# Side-chain changes in a nanobody against YqjI

The target was the bacterial transcriptional regulator YqjI, of which the sequence used here may cover a single domain. Its binding site spanned helices and strands and mixed aromatic side chains with charged ones, mostly basic. The binder was a nanobody of 118 residues.

Target sequence: MNSQLFAGTLEMLILELVSEGPTYGYEITQQVTNRSSNEFELKEGSLYPALHKMQRKKLLKSFWREVDGRRRKYYELTIQGQKALNEKRQEWKQFSSAIDRILGAQSGLA

Starting nanobody: QVQLVESGGGLVQAGGSLRLSCAASGFTVSNYDMAWFRRAPGKEREFVAAIDSIDGRLFYTDSVKGRFTISRDHAKNTVSLQMNSLRPEDTAVYYCATDLGGDEFGYWGQGTRVTVSA

The two are predicted to dock like this:
């Protein structure tokens, strides 16, 4: 999988996963790998900078939860984060449809 | 090499104050979450205070709110814990910790002992 193509969608994927409930960084990496059937491999070196950027943009907020005597940092969506997710889903739908039309995937095979 | 060195512990009477300091090397304290934890004799380590690297939010366990203040000093690359109105139950070894951007506080100092006498 082209890493630049994957990197361009990373924020949207993180927003989607966090929208399902509070989660933490390692769990996000596992969900990306599992849900993409191993087509995407999200490494910690890419994930955490993206999470911190999204916090600065106020799309996410973090909190600490005690797990097995340790404090683990969880992320949840803000109101702005939910709005950004909705916008990115719409943009993706428009983008992918436009790409499909150019490639002829829907009409060129008939 | 990442190192955290705590200092400023000692013996103090109840109602007194102490200021703990944590000197960091190998990283810049303002770039990462920093926290203080403590371990009382015979007990498990517990969270005391933290400062979020991104937005500077402060977190305190309920028993220390209003009495303890966490702060950081970029120029000295240190994190401090000002402890006021100390109580005997604050007696513990105090540890400085950082997450270095990860999910958990995984980097720790050796600790500084605080004893609060009745």
């Amino acid at each position: 999988m082209n890493s630049q193509l994957f990197a361009g969608t990373l924020e949207m994927l993180i927003l989607e996963l966090v929208s399902e409930g509070p989660t933490y960084g390692y769990e996000i990496t596992q969900q990306v790998t599992n849900r993409s059937s191993n087509e995407f491999e999200l490494k910690e070196g890419s994930l955490y900078p993206a999470l911190h950027k999204m916090q600065r943009k106020k799309l996410l907020k973090s909190f600490w939860r005690e797990v097995d005597g340790r404090r683990r940092k969880y992320y949840e969506l803000t109101i702005q984060g939910q709005k950004a997710l909705n916008e990115k889903r719409q943009e993706w739908k428009q983008f992918s449809s436009a790409i499909d039309r150019i490639l002829g995937a829907q009409s060129g095979l008939a | 090499q990442v190192q955290l060195v705590e200092s400023g512990g000692g013996l103090v009477q109840a109602g007194g104050s102490l200021r703990l300091s944590c000197a960091a090397s190998g990283f810049t304290v303002s770039n990462y979450d920093m926290a203080w934890f403590r371990r009382a004799p015979g007990k498990e380590r517990e969270f005391v205070a933290a400062i979020d690297s991104i937005d500077g939010r402060l977190f305190y366990t309920d028993s220390v709110k209003g009495r303890f203040t966490i702060s950081r000093d970029h120029a000295k690359n240190t994190v401090s814990l000002q402890m006021n109105s100390l109580r005997p139950e604050d007696t513990a070894v105090y540890y400085c910790a950082t997450d270095l951007g990860g999910d958990e506080f995984g980097y720790w100092g050796q600790g500084t002992r605080v004893t609060v006498s009745a």

Residues are numbered sequentially along each chain, without an antibody numbering scheme. All structures and binding effects described here were computed, and none was measured.

The target's helices contributed Gly25, Tyr26, Glu44, Tyr48, His52, Gln55 and Arg56 to the site. Its strands supplied Lys61, Ser62, Trp64 and the basic run of Arg70, Arg71, Arg72 and Lys73, while Tyr24 lay in a loop. The nanobody met this surface with its binding loops, CDR1, CDR2 and CDR3, and with part of its framework. Each round altered the current lead, meaning the best design so far, and was judged against it.

## Round 1: Asp103Asn + Phe105Ile

Asp103Asn + Phe105Ile rendered the nanobody a far weaker predicted binder than the starting design. In CDR3, Asp103 had rested against the target's Tyr24, Gly25 and Tyr48. It had hydrogen-bonded to Tyr48 and to the backbone of Gly25 and Tyr26, while its own backbone paired with that of target Lys73. The binder's Phe105 had leaned on target Trp64.

The variant could not be placed reliably on the target. It had lost a charge and an aromatic ring together, so neither change could be singled out, and both were dropped.

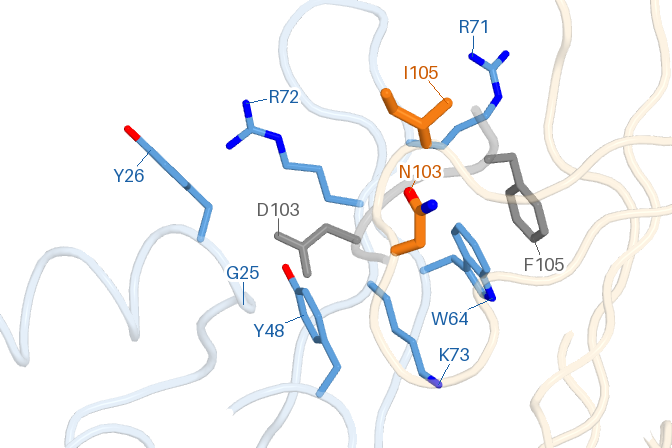
Asp103Asn + Phe105Ile, with old side chains in gray, new ones in orange, and target residues including Tyr48, Trp64 and Lys73 in blue. Dashes in these pictures mark polar contacts in a single prediction; some don't hold up in repeat predictions, and the text doesn't count them.

## Round 2: Glu104Gln

In predicted binding, the Glu104Gln variant was severely impaired. Glu104 of CDR3 had lain against the target's Arg70 and Arg72 and formed salt bridges with them, whereas the variant gave no trustworthy complex. Glutamine has nearly the shape of glutamate but is neutral, which suggested that the charge mattered beside this basic strand. The starting design remained the current lead.

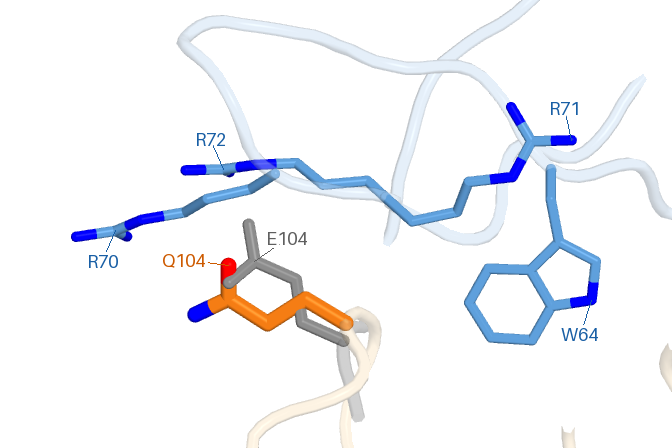
Glu104Gln beside target Trp64, Arg70, Arg71 and Arg72.

## Round 3: Asp33Gln + Phe59Leu

With Asp33Gln + Phe59Leu, computed binding came out far weaker than for the current lead. Asp33 in CDR1 had touched target Trp64 and formed a salt bridge with target Lys73, while Phe59 in CDR2 had only grazed the same tryptophan. The variant's position on the target was uncertain. Loss of the salt bridge was a plausible cause, though the two changes were not separated, and neither was kept.

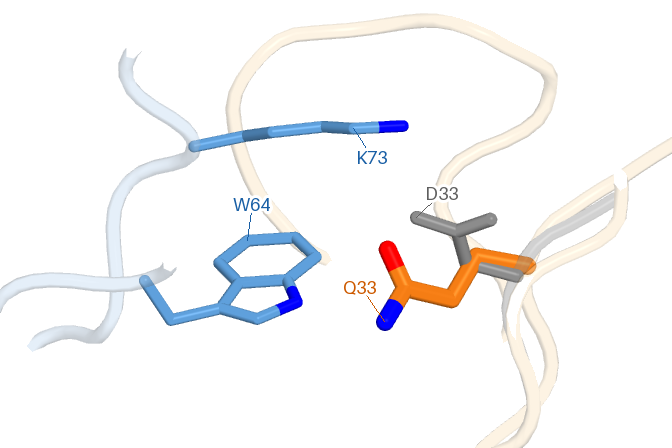
Asp33Gln with target Trp64 and Lys73.

## Round 4: Asn31Thr + Leu58Thr

Asn31Thr + Leu58Thr seemed, by prediction, to help binding. Neither position 31 in CDR1 nor position 58 in CDR2 touched the target consistently, before or after, so the contacts did not explain the gain. Threonine branches close to the backbone and might have influenced loop shape, but that was conjecture, and the credit belonged to the pair. This variant became the current lead.

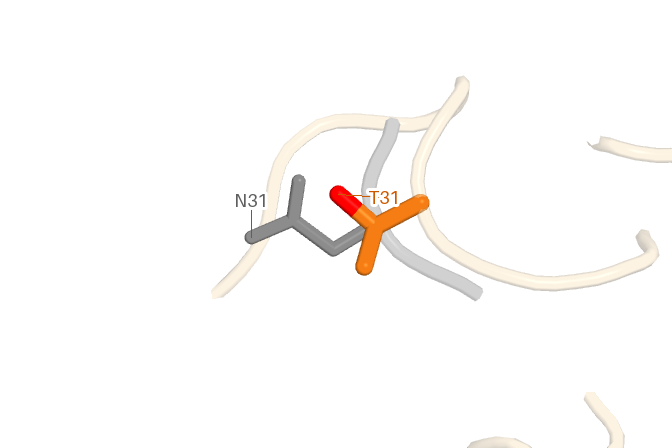
Asn31Thr, with no target residue near enough to be drawn.

## Round 5: Asp103Ser

The Asp103Ser variant was predicted to bind much less strongly than the current lead. The binder's aspartate had reached the backbone of target Gly25 and Tyr26 at the start of a helix, where exposed amide groups typically welcome a negative charge. Serine is shorter and neutral, and probably could not fill that role. No dependable bound arrangement emerged, and Asp103 stayed.

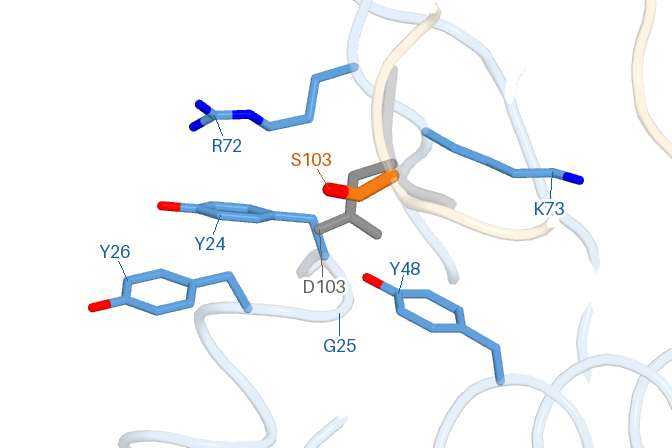
Asp103Ser among target Tyr24, Gly25, Tyr26, Tyr48, Arg72 and Lys73.

## Round 6: Asp52Leu

Asp52Leu made the nanobody much less potent in modelled binding. Asp52 of CDR2 had hydrogen-bonded to target Ser62, and the variant had no well-defined placement. Leucine branches much as aspartate does, but its side chain cannot form hydrogen bonds, so it probably put a greasy group where a polar partner was needed. The change was discarded.

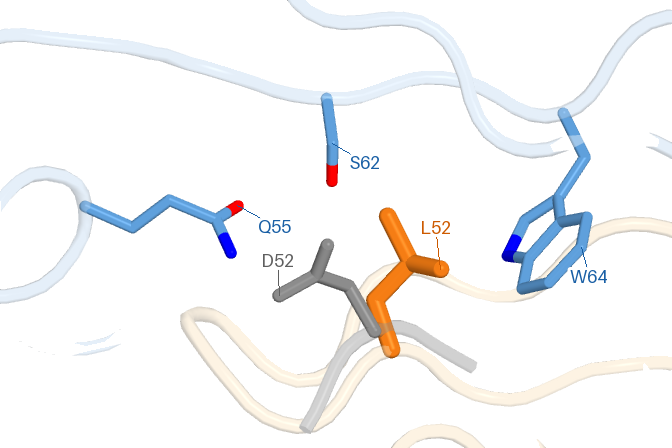
Asp52Leu near target Gln55, Ser62 and Trp64.

## Round 7: Gly102Pro

Binding-wise, the Gly102Pro variant was predicted to be greatly impaired. Gly102 in CDR3 had only brushed the target's Tyr48 and Lys73, so there was little direct contact to lose, yet the variant yielded no reliable complex. Proline restricts the backbone and removes its amide hydrogen, which may have distorted the loop just ahead of the binder's Asp103. The current lead stood.

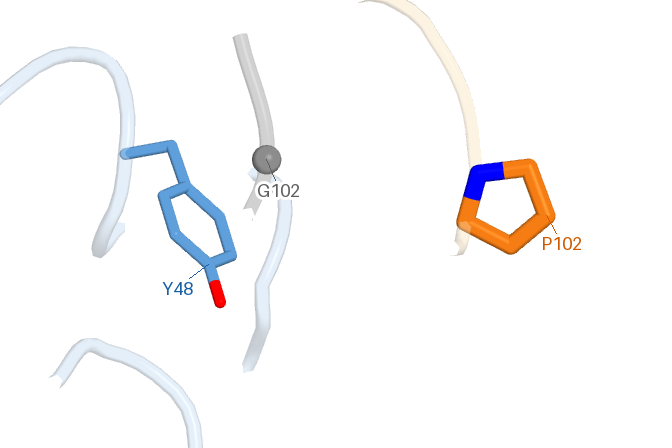
Gly102Pro laid onto the earlier design's pose, beside target Tyr48.

## Round 8: Gly102Lys

With Gly102Lys, predicted binding came out stronger than for the current lead. Where glycine had made only glancing contact, lysine lay along target Tyr48 and formed a salt bridge with target Glu44. Its hydrocarbon stem suited the aromatic ring and its charged tip suited the acid, which probably accounted for the gain. The position evidently had room for a side chain, supporting the idea that proline's problem had been backbone geometry. Lys102 joined the two threonines in the current lead.

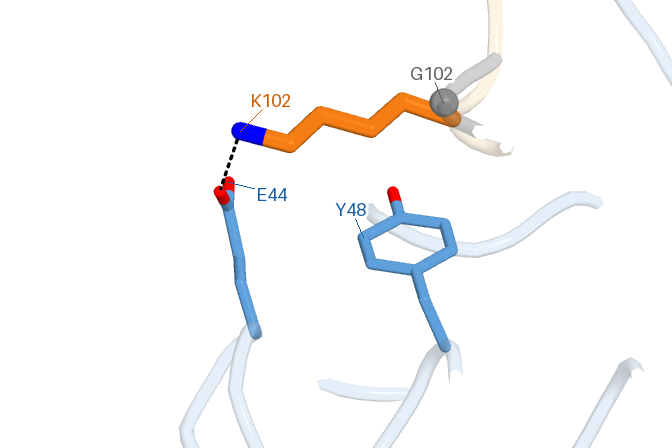
Gly102Lys with target Glu44 and Tyr48.

## Round 9: Ile54Ala

Ile54Ala seemed to matter little for computed binding. Ile54 in CDR2 had nestled against His52, Gln55 and Arg56 on a target helix, and alanine reached only Gln55. The binder's Gly101 also lost a backbone hydrogen bond to target His52, while the binder's Asp52 gained a salt bridge to target Lys73. Either these effects offset each other or the lost contacts were worth little. The current lead kept its isoleucine.

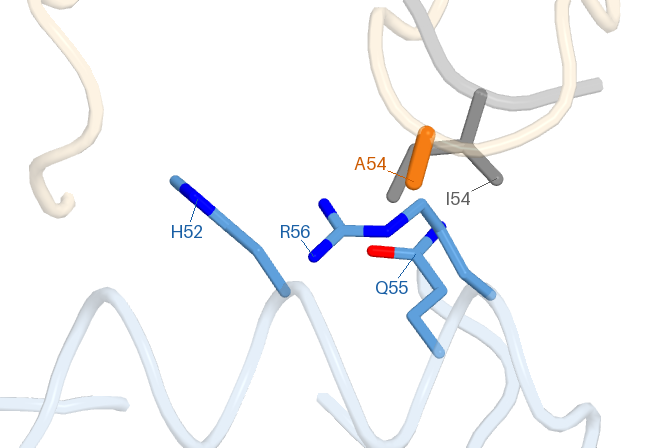
Ile54Ala facing target His52, Gln55 and Arg56.

## Round 10: Asp103Tyr

The Asp103Tyr variant was expected to bind far less strongly than the current lead. No convincing complex was found, so the new side chain's contacts were unknown. A large neutral ring was presumably unable to reproduce the aspartate's hydrogen bonds to target Gly25, Tyr26 and Tyr48, just as the small neutral serine had seemed unable to. The change was not carried forward.

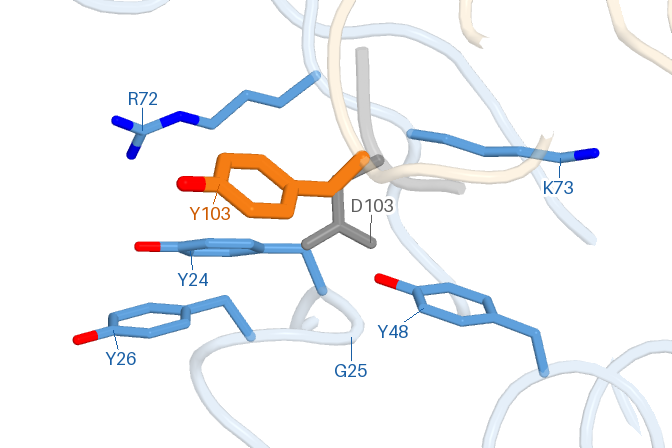
Asp103Tyr among target Tyr24, Gly25, Tyr26, Tyr48, Arg72 and Lys73.

## Round 11: Asp33Ser + Arg57Gln

Asp33Ser + Arg57Gln rendered the nanobody less potent in predicted binding. The binder's Ser33 still touched target Trp64, but lacked the aspartate's hydrogen bond to that residue and its salt bridge to target Lys73. In CDR2, Arg57 had hydrogen-bonded to the backbone of target Ser62, whereas glutamine made no lasting contact.

The binder's Asp52 picked up a salt bridge with Lys73, perhaps cushioning the loss. Either change could have caused the decline, and both were set aside.

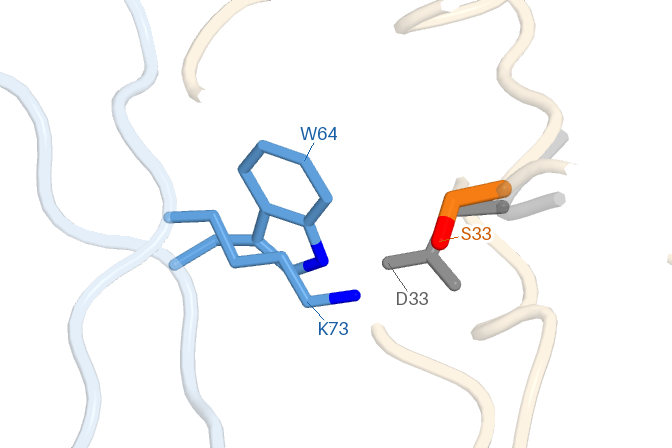
Asp33Ser beside target Trp64 and Lys73.

## Round 12: Gly101Met

In modelled binding, the Gly101Met variant was heavily impaired. Gly101 of CDR3 had formed a hydrogen bond through its backbone to target His52. Methionine instead pressed against target Tyr48 and His52, and that bond was gone. Glycine probably allowed a close approach or a backbone shape that the added packing could not make up for, and it was retained.

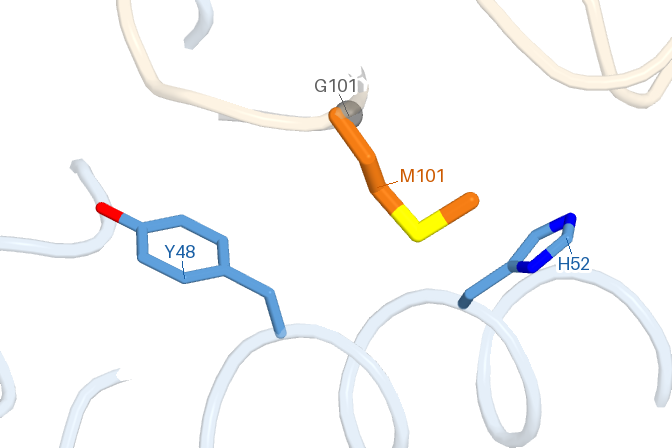
Gly101Met with target Tyr48 and His52.

## Round 13: Asp103His

With Asp103His, computed binding came out much weaker than for the current lead. Histidine sat against the target's Tyr48, Lys73 and Tyr75 but made none of the aspartate's hydrogen bonds. The disturbance spread along CDR3: Gly101 lost its bond to target His52, and Lys102 let go of target Glu44 and Tyr48.

New contacts from the binder's Asp33 and Asp52 to target Lys73 did not compensate. Asp103 thus appeared to hold its loop neighbors in position as well as gripping the target, and it stayed.

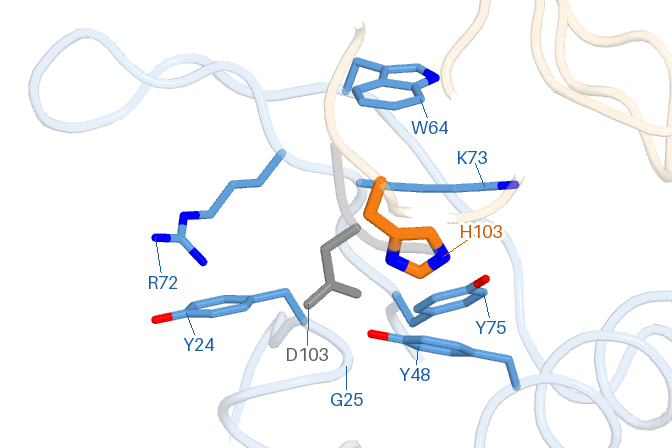
Asp103His with target residues including Tyr24, Gly25, Tyr48, Lys73 and Tyr75.

## Round 14: Arg57His + Glu104Asp

Arg57His + Glu104Asp seemed to hurt predicted binding badly. The binder's His57 lacked the arginine's bond to the backbone of target Ser62 and found no stable substitute. Its Asp104 kept a salt bridge with target Arg72, but lost the bridge to Arg70 and the packing against both arginines. Aspartate is one carbon shorter than glutamate, so reach may have mattered along with charge, although the change at 57 could also have explained the result. Neither was adopted.

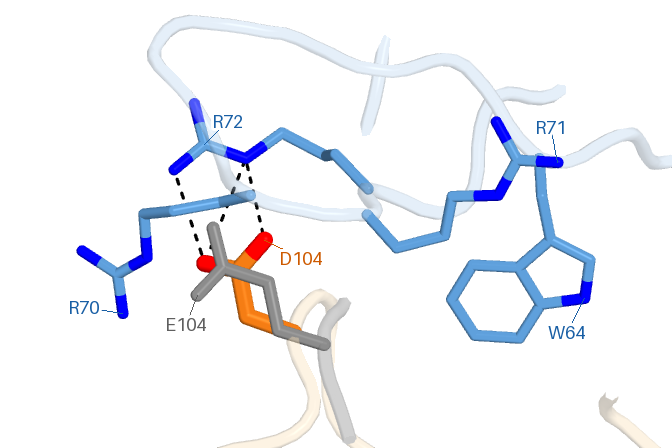
Glu104Asp beside target Trp64, Arg70, Arg71 and Arg72.

## Round 15: Arg57Tyr

The Arg57Tyr variant was predicted to bind far more weakly than the current lead. Tyrosine made no persistent target contact, and the bond to the target's Ser62 backbone disappeared. Elsewhere, the binder's Glu104 lost its packing against target Arg70, while binder Asp52 gained a salt bridge to target Lys73 and binder Asp55 a hydrogen bond to target Gln55.

The glutamine variant in round 11 had lost the same Ser62 bond at a smaller cost, so that bond alone did not explain the size of the drop. A rigid ring may have fitted poorly here. Arg57 was kept.

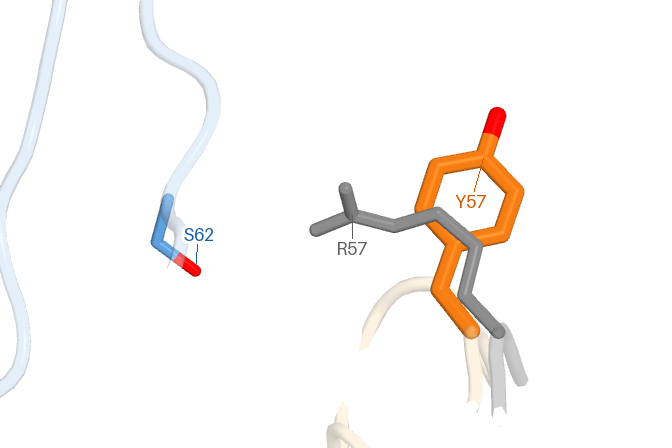
Arg57Tyr near target Ser62.

## Round 16: Asp33Leu + Phe105Leu

Asp33Leu + Phe105Leu left the nanobody far less potent in computed binding. In the current lead, Asp33 had bonded to the target's Trp64 and Lys73, and Phe105 had rested on target Trp64 and Arg71. Leucine offered neither the polar bonds of the acid nor the flat face of the ring, and the variant could not be positioned with confidence. The blame could not be divided, and both changes were dropped.

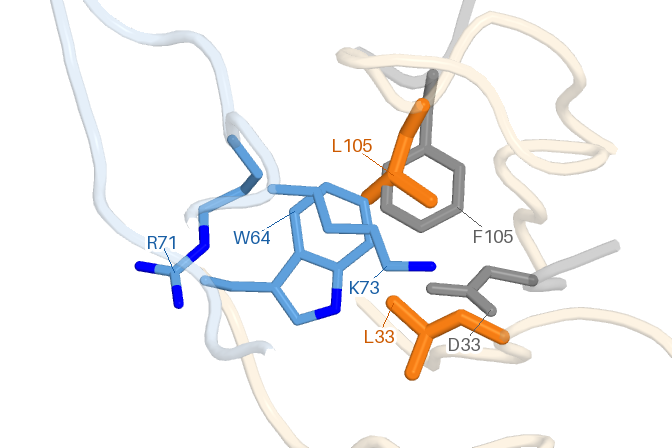
Asp33Leu + Phe105Leu with target Trp64, Arg71 and Lys73.

## Round 17: Asp99Asn

Binding-wise, the Asp99Asn variant was predicted to be improved. Asp99 of CDR3 had lain against target Trp64 and formed a salt bridge with target Lys73. Asparagine only skimmed both, and the binder's Asp52 took up a bridge to Lys73.

That new bridge had also appeared in variants that did not improve, so it was unlikely to be the whole explanation. With binder Asp33 and Asp52 near the same lysine, removing a charge may have eased repulsion among the acids. The change was carried forward.

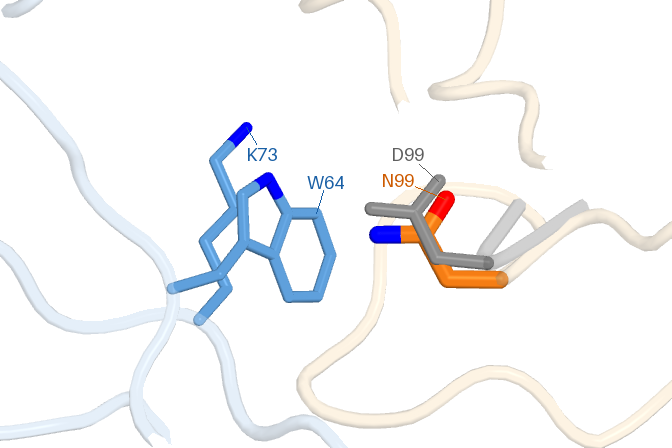
Asp99Asn beside target Trp64 and Lys73.

## The final design

The best design of the series carried Asn31Thr + Leu58Thr + Asp99Asn + Gly102Lys. It was predicted to bind far better than the starting nanobody, and its interface was modelled with confidence.

Final sequence: QVQLVESGGGLVQAGGSLRLSCAASGFTVSTYDMAWFRRAPGKEREFVAAIDSIDGRTFYTDSVKGRFTISRDHAKNTVSLQMNSLRPEDTAVYYCATNLGKDEFGYWGQGTRVTVSA

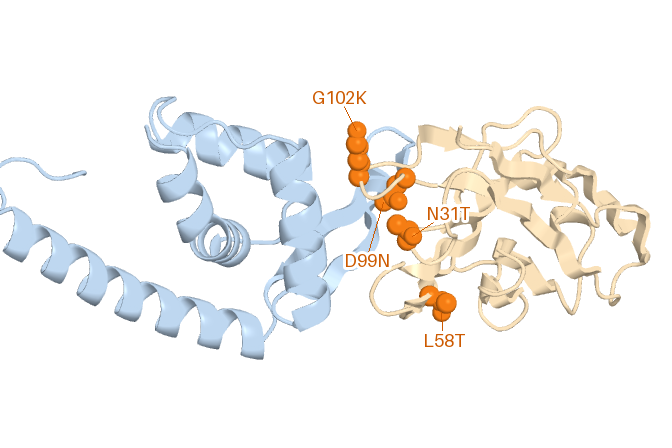
The whole final complex, with the target in pale blue, the binder in pale orange and the side chains that differ from the start as orange spheres.

## What this target wants from a binder

The predictions favored precisely placed acids in CDR3. The clearest case was Asp103, facing the target's Gly25, Tyr26 and Tyr48, where smaller and larger replacements alike did much worse. Glu104 supplied a negative charge for target Arg70 and Arg72. Just before these, the loop did best with glycine at 101 and with lysine at 102, reaching target Glu44 and Tyr48.

In CDR2, the predictions favored Asp52 and Arg57 as hydrogen-bonding partners for target Ser62, while position 54 tolerated a smaller side chain. Around target Trp64 and Lys73 they favored an acid at binder position 33 and an aromatic ring at 105, although that evidence came only from paired changes. The threonines at 31 and 58 likewise helped as a pair, for unclear reasons. Framework Phe37 and Phe47 lay against target Arg71 but were never varied.

The predictions argued against neutralizing binder positions 103 or 104, and against leucine at 52, a ring at 57, bulk at 101 or proline at 102. They also preferred neutral asparagine to aspartate at 99, so even against this basic surface, the value of a negative charge depended on where it sat.